The target was peptide deformylase from Sneathiella.

Target sequence: MLNLPIILAPNPIFRQKASKVDSFDGALRQCIADMLETLYAHKGLGLAGNMVGVLKQIIVIDLQTDGKKDPLILINPHIVDASDETQIFTEASLSYPGIEAQVRRPKKIAVSYFDEMQTAQELTAEGFLATVIQHEMDYLDGRTYLDQLSRLKKDNLLRRYRKIRISVAPAGGE

Starting minibinder: EIILEDKEQIDAFMWVFFTNKPKIPGTTFDPKTGKLSFESPEDQEKMLKYLEEQFKENGKLKITVR

This is the structural model for those sequences.
């Protein structure tokens, strides 16, 4: 049983902005551990706090390259630079199971953030990692990757998603 | 079988493969090796077309097909 289960869309939390983390304490460390447990249980690559009902600016990412766990924790992240050059990756979300879309984003970003020990960090990310970071940061701003699409594509995908939700939702589910 | 040879393409495919439902039944994926295994040649061909579409904008798809 997960302490922080994934919230499935539709849910108003995906329109809500996350607040800054002010206290880097044991509760924060436990929250990060719980988010990572949820991430690995679902074989995901990234989670934002909003996706698990935590409206704080917390992101956990683990690409698990070569099958190895190497988590990256971003607290209070802020993109300080983004390239003009773009890239396209197919994006999907644990909060919208069964749908995906190709999304265009800056290829390279510079992100300032704090780690779990409140140490200031800056990371230059390029390629797939850059896309994953930006995907999760959308959640902190009350947006999702669907908001990167044209209105027509977004509406079509949401219509498909609603059909998927109805067909797999258990009795008494949310 | 299909083997994804590029580490970035493996990571990008992992994101989609394990997040989405439904999946091609009987298909397995090992992110450590990049190996996709199928119950039939028909399922393998469907996956090949999917991979070509997903990576067409990102440079060369680096795979071995067996």
């Amino acid at each position: 049983m997960l302490n922080l289960p994934i919230i499935l869309a539709p849910n108003p939390i995906f329109r809500q902005k996350a607040s800054k983390v002010d206290s880097f304490d044991g509760a924060l460390r436990q929250c990060i551990a719980d988010m990572l447990e949820t991430l690995y249980a679902h074989k995901g690559l990234g989670l934002a706090g909003n996706m698990v009902g935590v409206l704080k600016q917390i992101i956990v990412i683990d690409l698990q390259t070569d099958g190895k766990k190497d988590p990256l924790i971003l607290i209070n992240p802020h993109i300080v630079d983004a390239s003009d050059e773009t890239q396209i990756f197919t994006e999907a979300s644990l909060s919208y199971p069964g749908i995906e879309a190709q999304v265009r984003r800056p290829k390279k970003i510079a992100v300032s953030y704090f780690d779990e020990m409140q140490t200031a960090q800056e990371l230059t990310a390029e390629g797939f990692l850059a896309t994953v970071i930006q995907h999760e940061m959308d959640y902190l701003d009350g947006r999702t990757y669907l908001d990167q699409l044209s209105r027509l594509k977004k509406d079509n995908l949401l219509r498909r998603y609603r059909k998927i939700r109805i067909s797999v939702a258990p009795a008494g589910g949310e | 079988e299909i083997i994804l040879e590029d580490k970035e393409q493996i990571d990008a495919f992992m994101w989609v493969f394990f997040t989405n439902k439904p999946k091609i039944p009987g298909t397995t994926f090992d992110p450590k090796t990049g190996k996709l295994s199928f119950e039939s040649p028909e399922d393998q061909e469907k996956m090949l077309k999917y991979l070509e579409e997903q990576f067409k904008e990102n440079g060369k798809l680096k795979i071995t097909v067996r």

All structures and changes in binding were predicted by computation, and none was confirmed by measurement.

The predicted outcome of the first step, N20Y + N58F, was a large loss of binding. Both swaps replaced loop asparagines. Binder N20 had hydrogen-bonded to target E100 and the G98 backbone, whereas tyrosine found no lasting partner. Binder N58 had bonded to the backbone of target I88, whereas phenylalanine lay against target F89. Small amides probably suited these backbone groups better than bulky rings, although the cost could not be divided between the swaps.

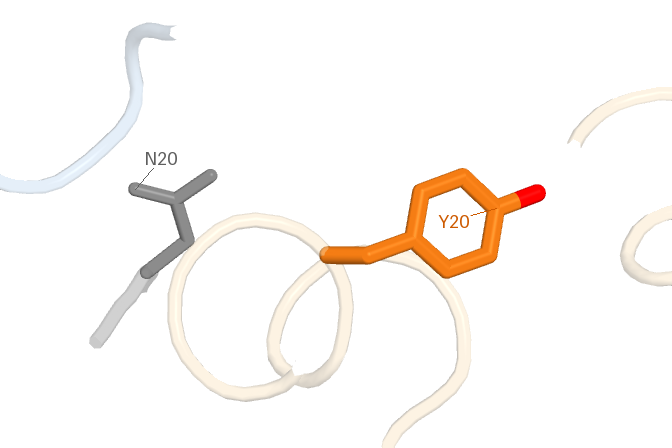
N20Y is shown with the old binder laid onto the new pose, the old side chain gray and the new one orange; target residues, blue in other close-ups, were too distant to draw. Each close-up shows one of several predicted models, with close polar atoms joined by dashes; the text goes by what most predictions agree on, which may be fewer bonds.

The D11E + A12G + V16I variant was expected to bind less avidly than the baseline, still the starting design. All three swaps lay in the first helix. E11 kept the hydrogen bond to target T65, and I16 stayed against target T90. Alanine 12, however, had rested on target F89 and F128, and glycine only grazed F128. Removing that methyl group may have loosened both the packing and the helix.

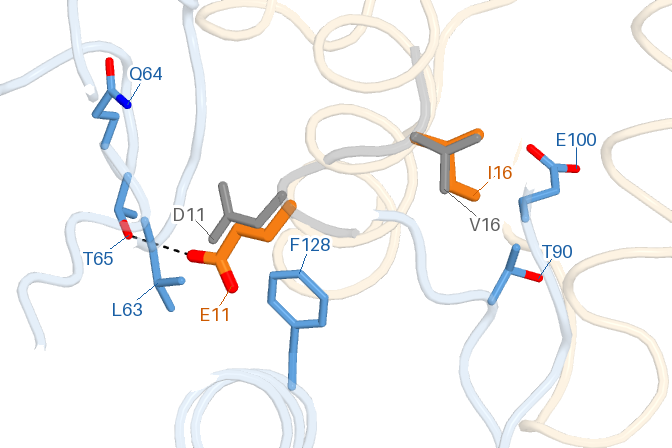
D11E and V16I are shown with target L63, Q64, T65, T90, E100 and F128.

E8L + K32E was computed to destabilize the complex severely. In the first helix, leucine still touched target F89 and F128 but could not reproduce the hydrogen bond from binder E8 to the F128 backbone. The loop swap K32E gave up contact with target G67 and put an acid near target D66, which lost its salt bridge to binder K7. Either the missing bond or charge repulsion could have contributed.

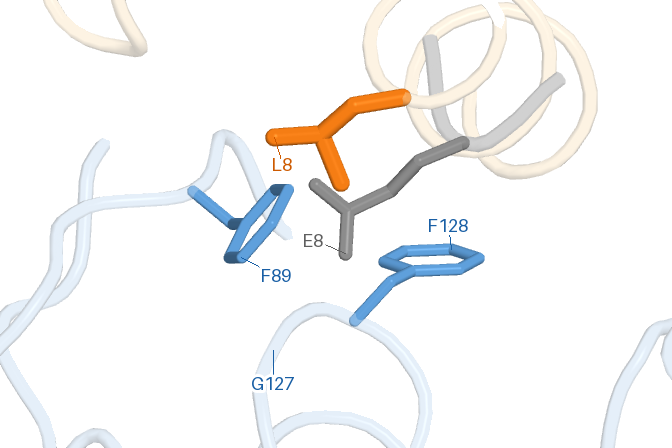
E8L is shown with target F89, G127 and F128.

For E8R + D11N, the prediction was much worse binding. N11 preserved the hydrogen bond to target T65 and added one to the backbone of target L63, but R8 lost the glutamate's whole hold on target F89 and F128. Like leucine, arginine cannot accept a side-chain hydrogen bond, which suggested that an acceptor mattered at position 8, though neither swap was tested alone.

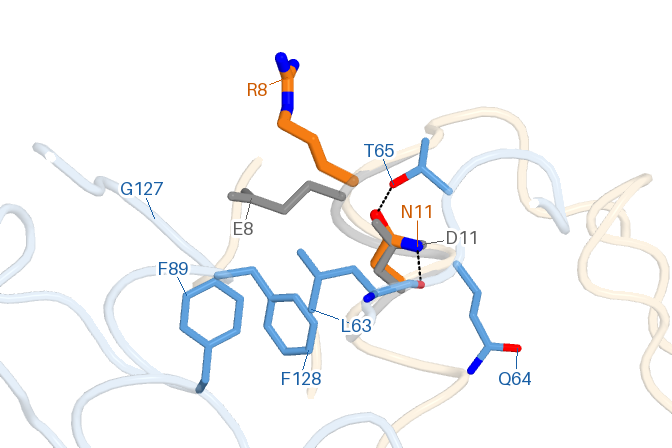
D11N and E8R are shown with target L63, T65, F89 and F128.

The modelled outcome of T19S + I24F + E57P was a gain in binding. At the end of the first helix, T19 had pressed against target A92, S93 and L94, which the smaller serine merely brushed. Loop position 24 had no persistent target contact before or after, and the proline at loop position 57 met target F89 where glutamate had met I88. Nearby, the backbones of binder Q54 and F55 gained hydrogen bonds to target T90. Proline may have steadied the end of the second helix, but no swap could take sole credit. All three entered the baseline.

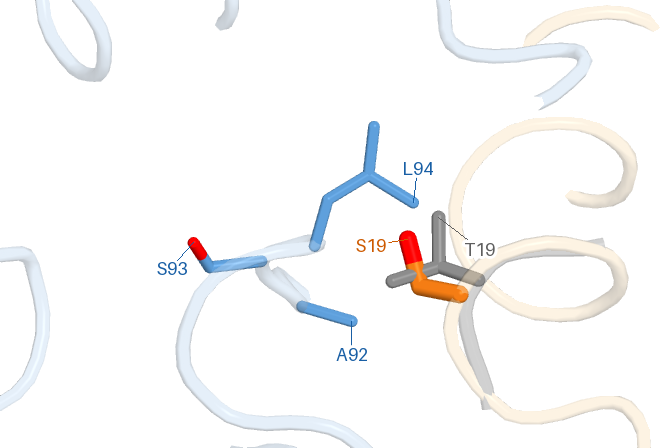
T19S is shown with target A92, S93 and L94.

The D11A + Q54N variant was expected to bind about as well as this new baseline. Alanine gave up the aspartate's hydrogen bond to target T65 while still touching target F128, so that bond appeared dispensable. N54 kept the bond to target T90, understandably, since it came from the binder's backbone. Neither swap was carried forward.

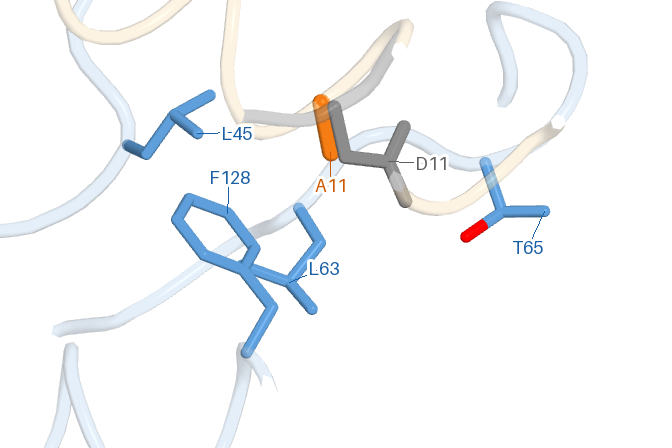
D11A is shown with target L45, L63, T65 and F128.

V16P + Y50E + K56M was predicted to destabilize the complex greatly. In the second helix, Y50 had leaned on target E100 and hydrogen-bonded to it, and glutamate replaced this pairing with neighboring negative charges. P16 still touched target T90, but proline lacks the backbone hydrogen that a helix normally uses. Loop residue 56 lost only a faint contact with target Q102. Repulsion and helix strain were both plausible causes, and the backbone bonds from binder Q54 and F55 to target T90 disappeared as well.

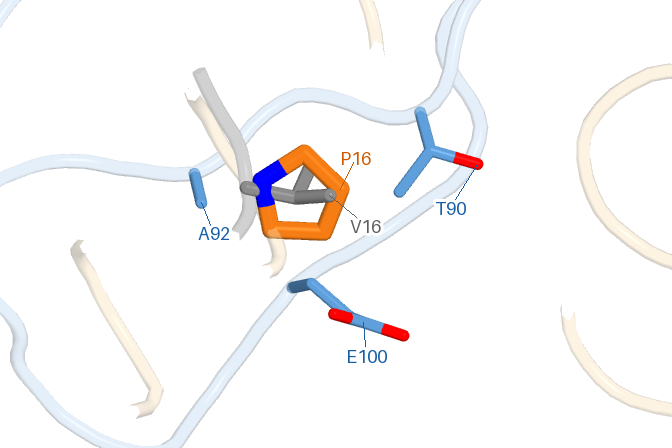
V16P is shown with target T90, A92 and E100.

For D11S + K32R + N58H, the computed verdict was worse binding. S11 bonded to the backbone of target L63 in place of T65, and R32 stayed beside target G67. H58 retained a bond to the backbone of target I88 but lost the asparagine's backbone-to-backbone pairing with it, and shifted from target Q87 to F89. Binder Q54 and F55 again released target T90, suggesting that the ring had disturbed this stretch of the binder.

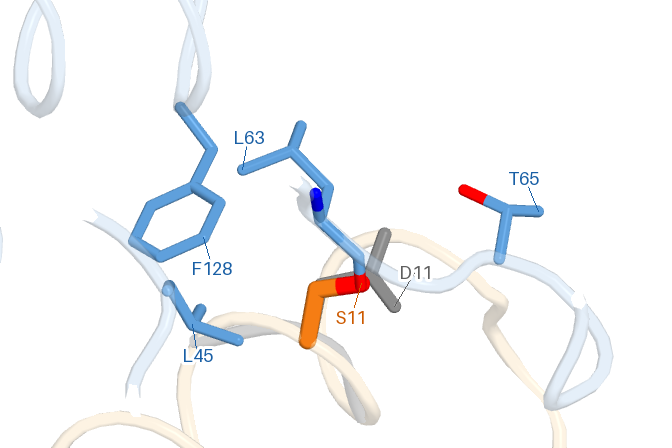
D11S is shown with target L45, L63, T65 and F128.

The predicted outcome of D11L + N20S + Q54K was a loss of binding. L11 traded the bond to target T65 for nonpolar contact with target L63, while K54 kept its backbone bond to target T90. S20 still bonded to the backbone of target G98, but no longer nestled against it or reached target E100. Because other swaps at 11 and 54 had been tolerated, the shorter residue at 20 was a reasonable suspect, though an unproven one.

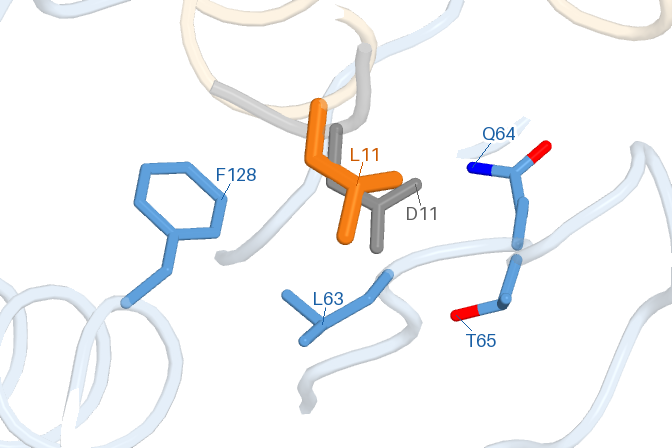
D11L is shown with target L63, Q64, T65 and F128.

The Y50D + N58R variant was expected to bind far less avidly than the baseline. It could not be placed reliably on the target, so only the old contacts offered clues. Aspartate would have put a negative charge where tyrosine had bonded to target E100, and arginine would have brought a long side chain where asparagine had fitted against target Q87 and I88.

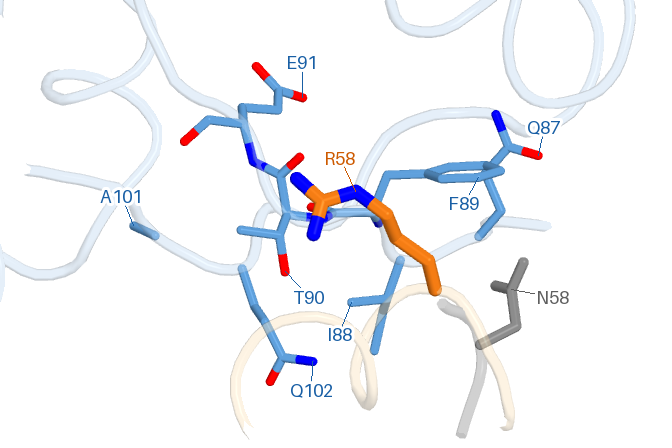
N58R is shown with the variant laid onto the earlier design's pose, near target Q87, I88, F89, T90 and Q102.

M14Q + K23N was computed to stabilize the complex. In the first helix, glutamine preserved the methionine's contact with target L45 and added a hydrogen bond to the backbone of target L63. In the following loop, N23 exchanged the lysine's salt bridge with target E100 for a bond to the backbone of target G98. Amides can both donate and accept hydrogen bonds, which probably suited these target loops. The separate contributions were unknown, and both swaps joined the baseline.

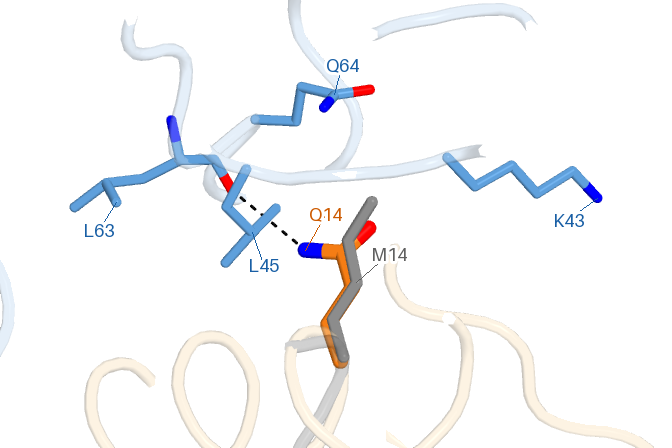
M14Q is shown with target K43, L45, L63 and Q64.

For K46R + Q54N, both in the second helix, the prediction was worse binding than the updated baseline. Neither lysine nor arginine at 46 engaged the target consistently, and N54 kept the backbone bond to target T90, so the local contacts did not explain the result. Farther away, binder K7 lost its salt bridge to target D66 and binder D11 let go of target T65, although new bonds to the target backbone also formed.

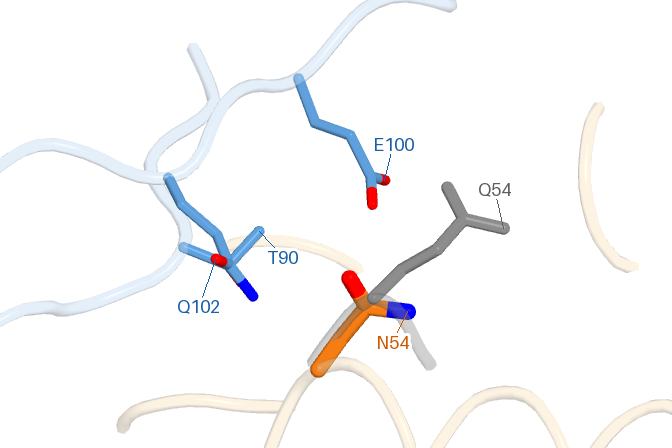
Q54N is shown with target T90, E100 and Q102.

The modelled outcome of E8V + V16M + Q54M was a large loss of binding, with no trustworthy arrangement of the complex. Valine could not have supplied the glutamate's bond to the backbone of target F128, and the methionines might have crowded target T90, which both binder V16 and Q54 had contacted. These explanations rested on the baseline structure alone.

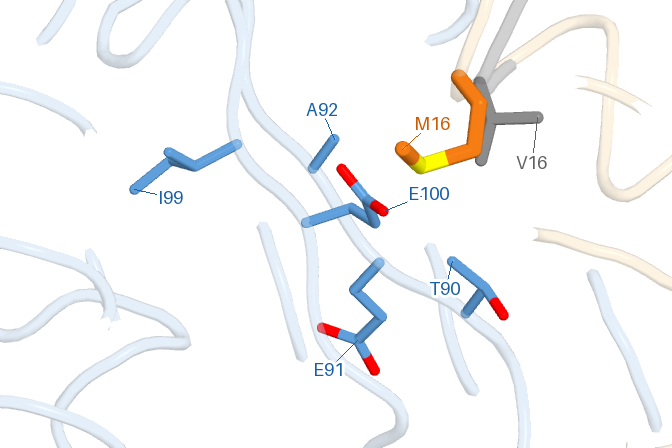
V16M is shown with target T90, E91, A92, I99 and E100.

The E8A + K32R variant was expected to bind far less avidly than the baseline. Alanine lost the packing on target F89 and F128 along with the backbone hydrogen bond, and R32 drifted from target G67. The binder's links to target T65 and D66 also broke. K32R had earlier been part of a milder loss, whereas every replacement of binder E8 had accompanied a large one, making the missing glutamate the likelier cause.

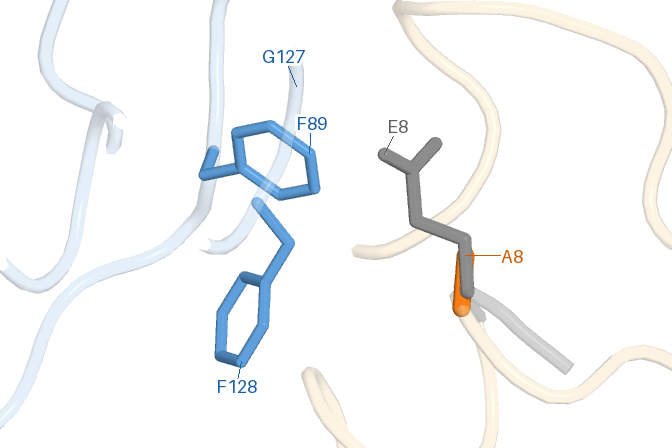
E8A is shown with target F89, G127 and F128.

W15F + Q54N was predicted to leave the stability of the complex essentially unchanged. From the first helix, W15 had reached into a pocket formed by target L45, E91, F128, T131, V132 and H135. Phenylalanine touched the same residues except T131, so a smaller aromatic ring seemed sufficient. N54 again kept its backbone bond to target T90. The links to target T65 and D66 broke here too, which argued against blaming them alone for earlier losses. The baseline stayed as it was.

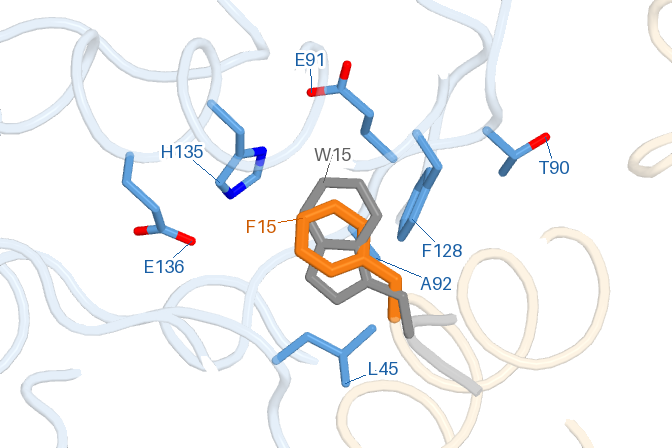
W15F is shown with target L45, E91, F128 and H135.

For D11A + W15F + L36I, the computed verdict was no real difference in binding. A11 again touched target F128 without bonding to target T65, and F15 occupied most of the tryptophan's pocket. Position 36, in a binder strand, had no sustained target contact with either side chain. The step reinforced the apparent tolerance at 11 and 15, but none of its swaps was kept.

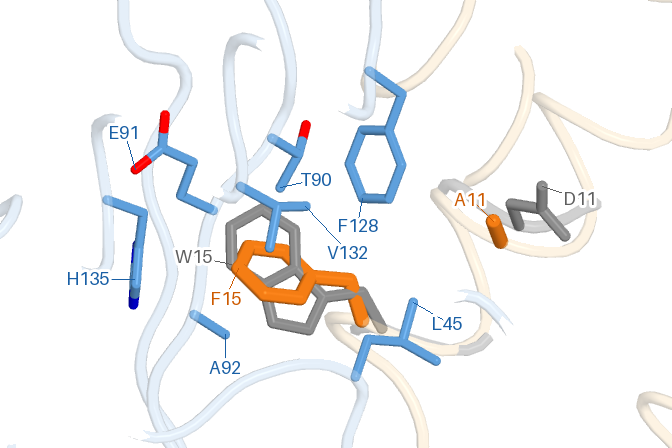
W15F and D11A are shown with target L45, E91, F128, V132 and H135.

The best design overall, predicted to bind better than the start, carried M14Q + T19S + K23N + I24F + E57P: EIILEDKEQIDAFQWVFFSNKPNFPGTTFDPKTGKLSFESPEDQEKMLKYLEEQFKPNGKLKITVR

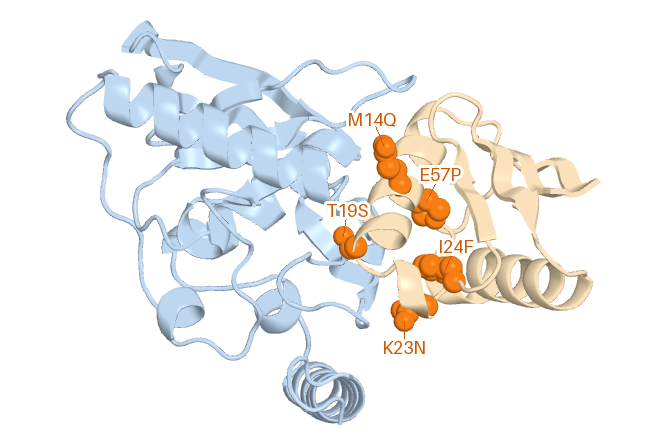
The whole final complex is shown with the target pale blue, the binder pale orange and the side chains that differ from the start as orange spheres.

The predictions favored a binder whose first helix covered target F89 and F128, with glutamate at 8 to accept a backbone hydrogen bond, alanine rather than glycine at 12, and tryptophan or phenylalanine at 15 to occupy the neighboring pocket. Around this core they favored amides that bonded to the target backbone: glutamine at 14 for target L63, asparagines at 20 and 23 for target G98, and asparagine at 58 for target I88. Tyrosine at 50 suited target E100, and proline at 57 accompanied backbone bonds to target T90. Position 11 tolerated alanine.

The predictions disfavored replacing binder E8, N20 or N58, placing an acid at 50 opposite target E100, and exchanging the helical valine at 16 for proline or a larger side chain. Since every step combined swaps, these preferences remained inferences, best supported at binder positions 8, 50 and 58, where different replacements repeatedly accompanied predicted losses.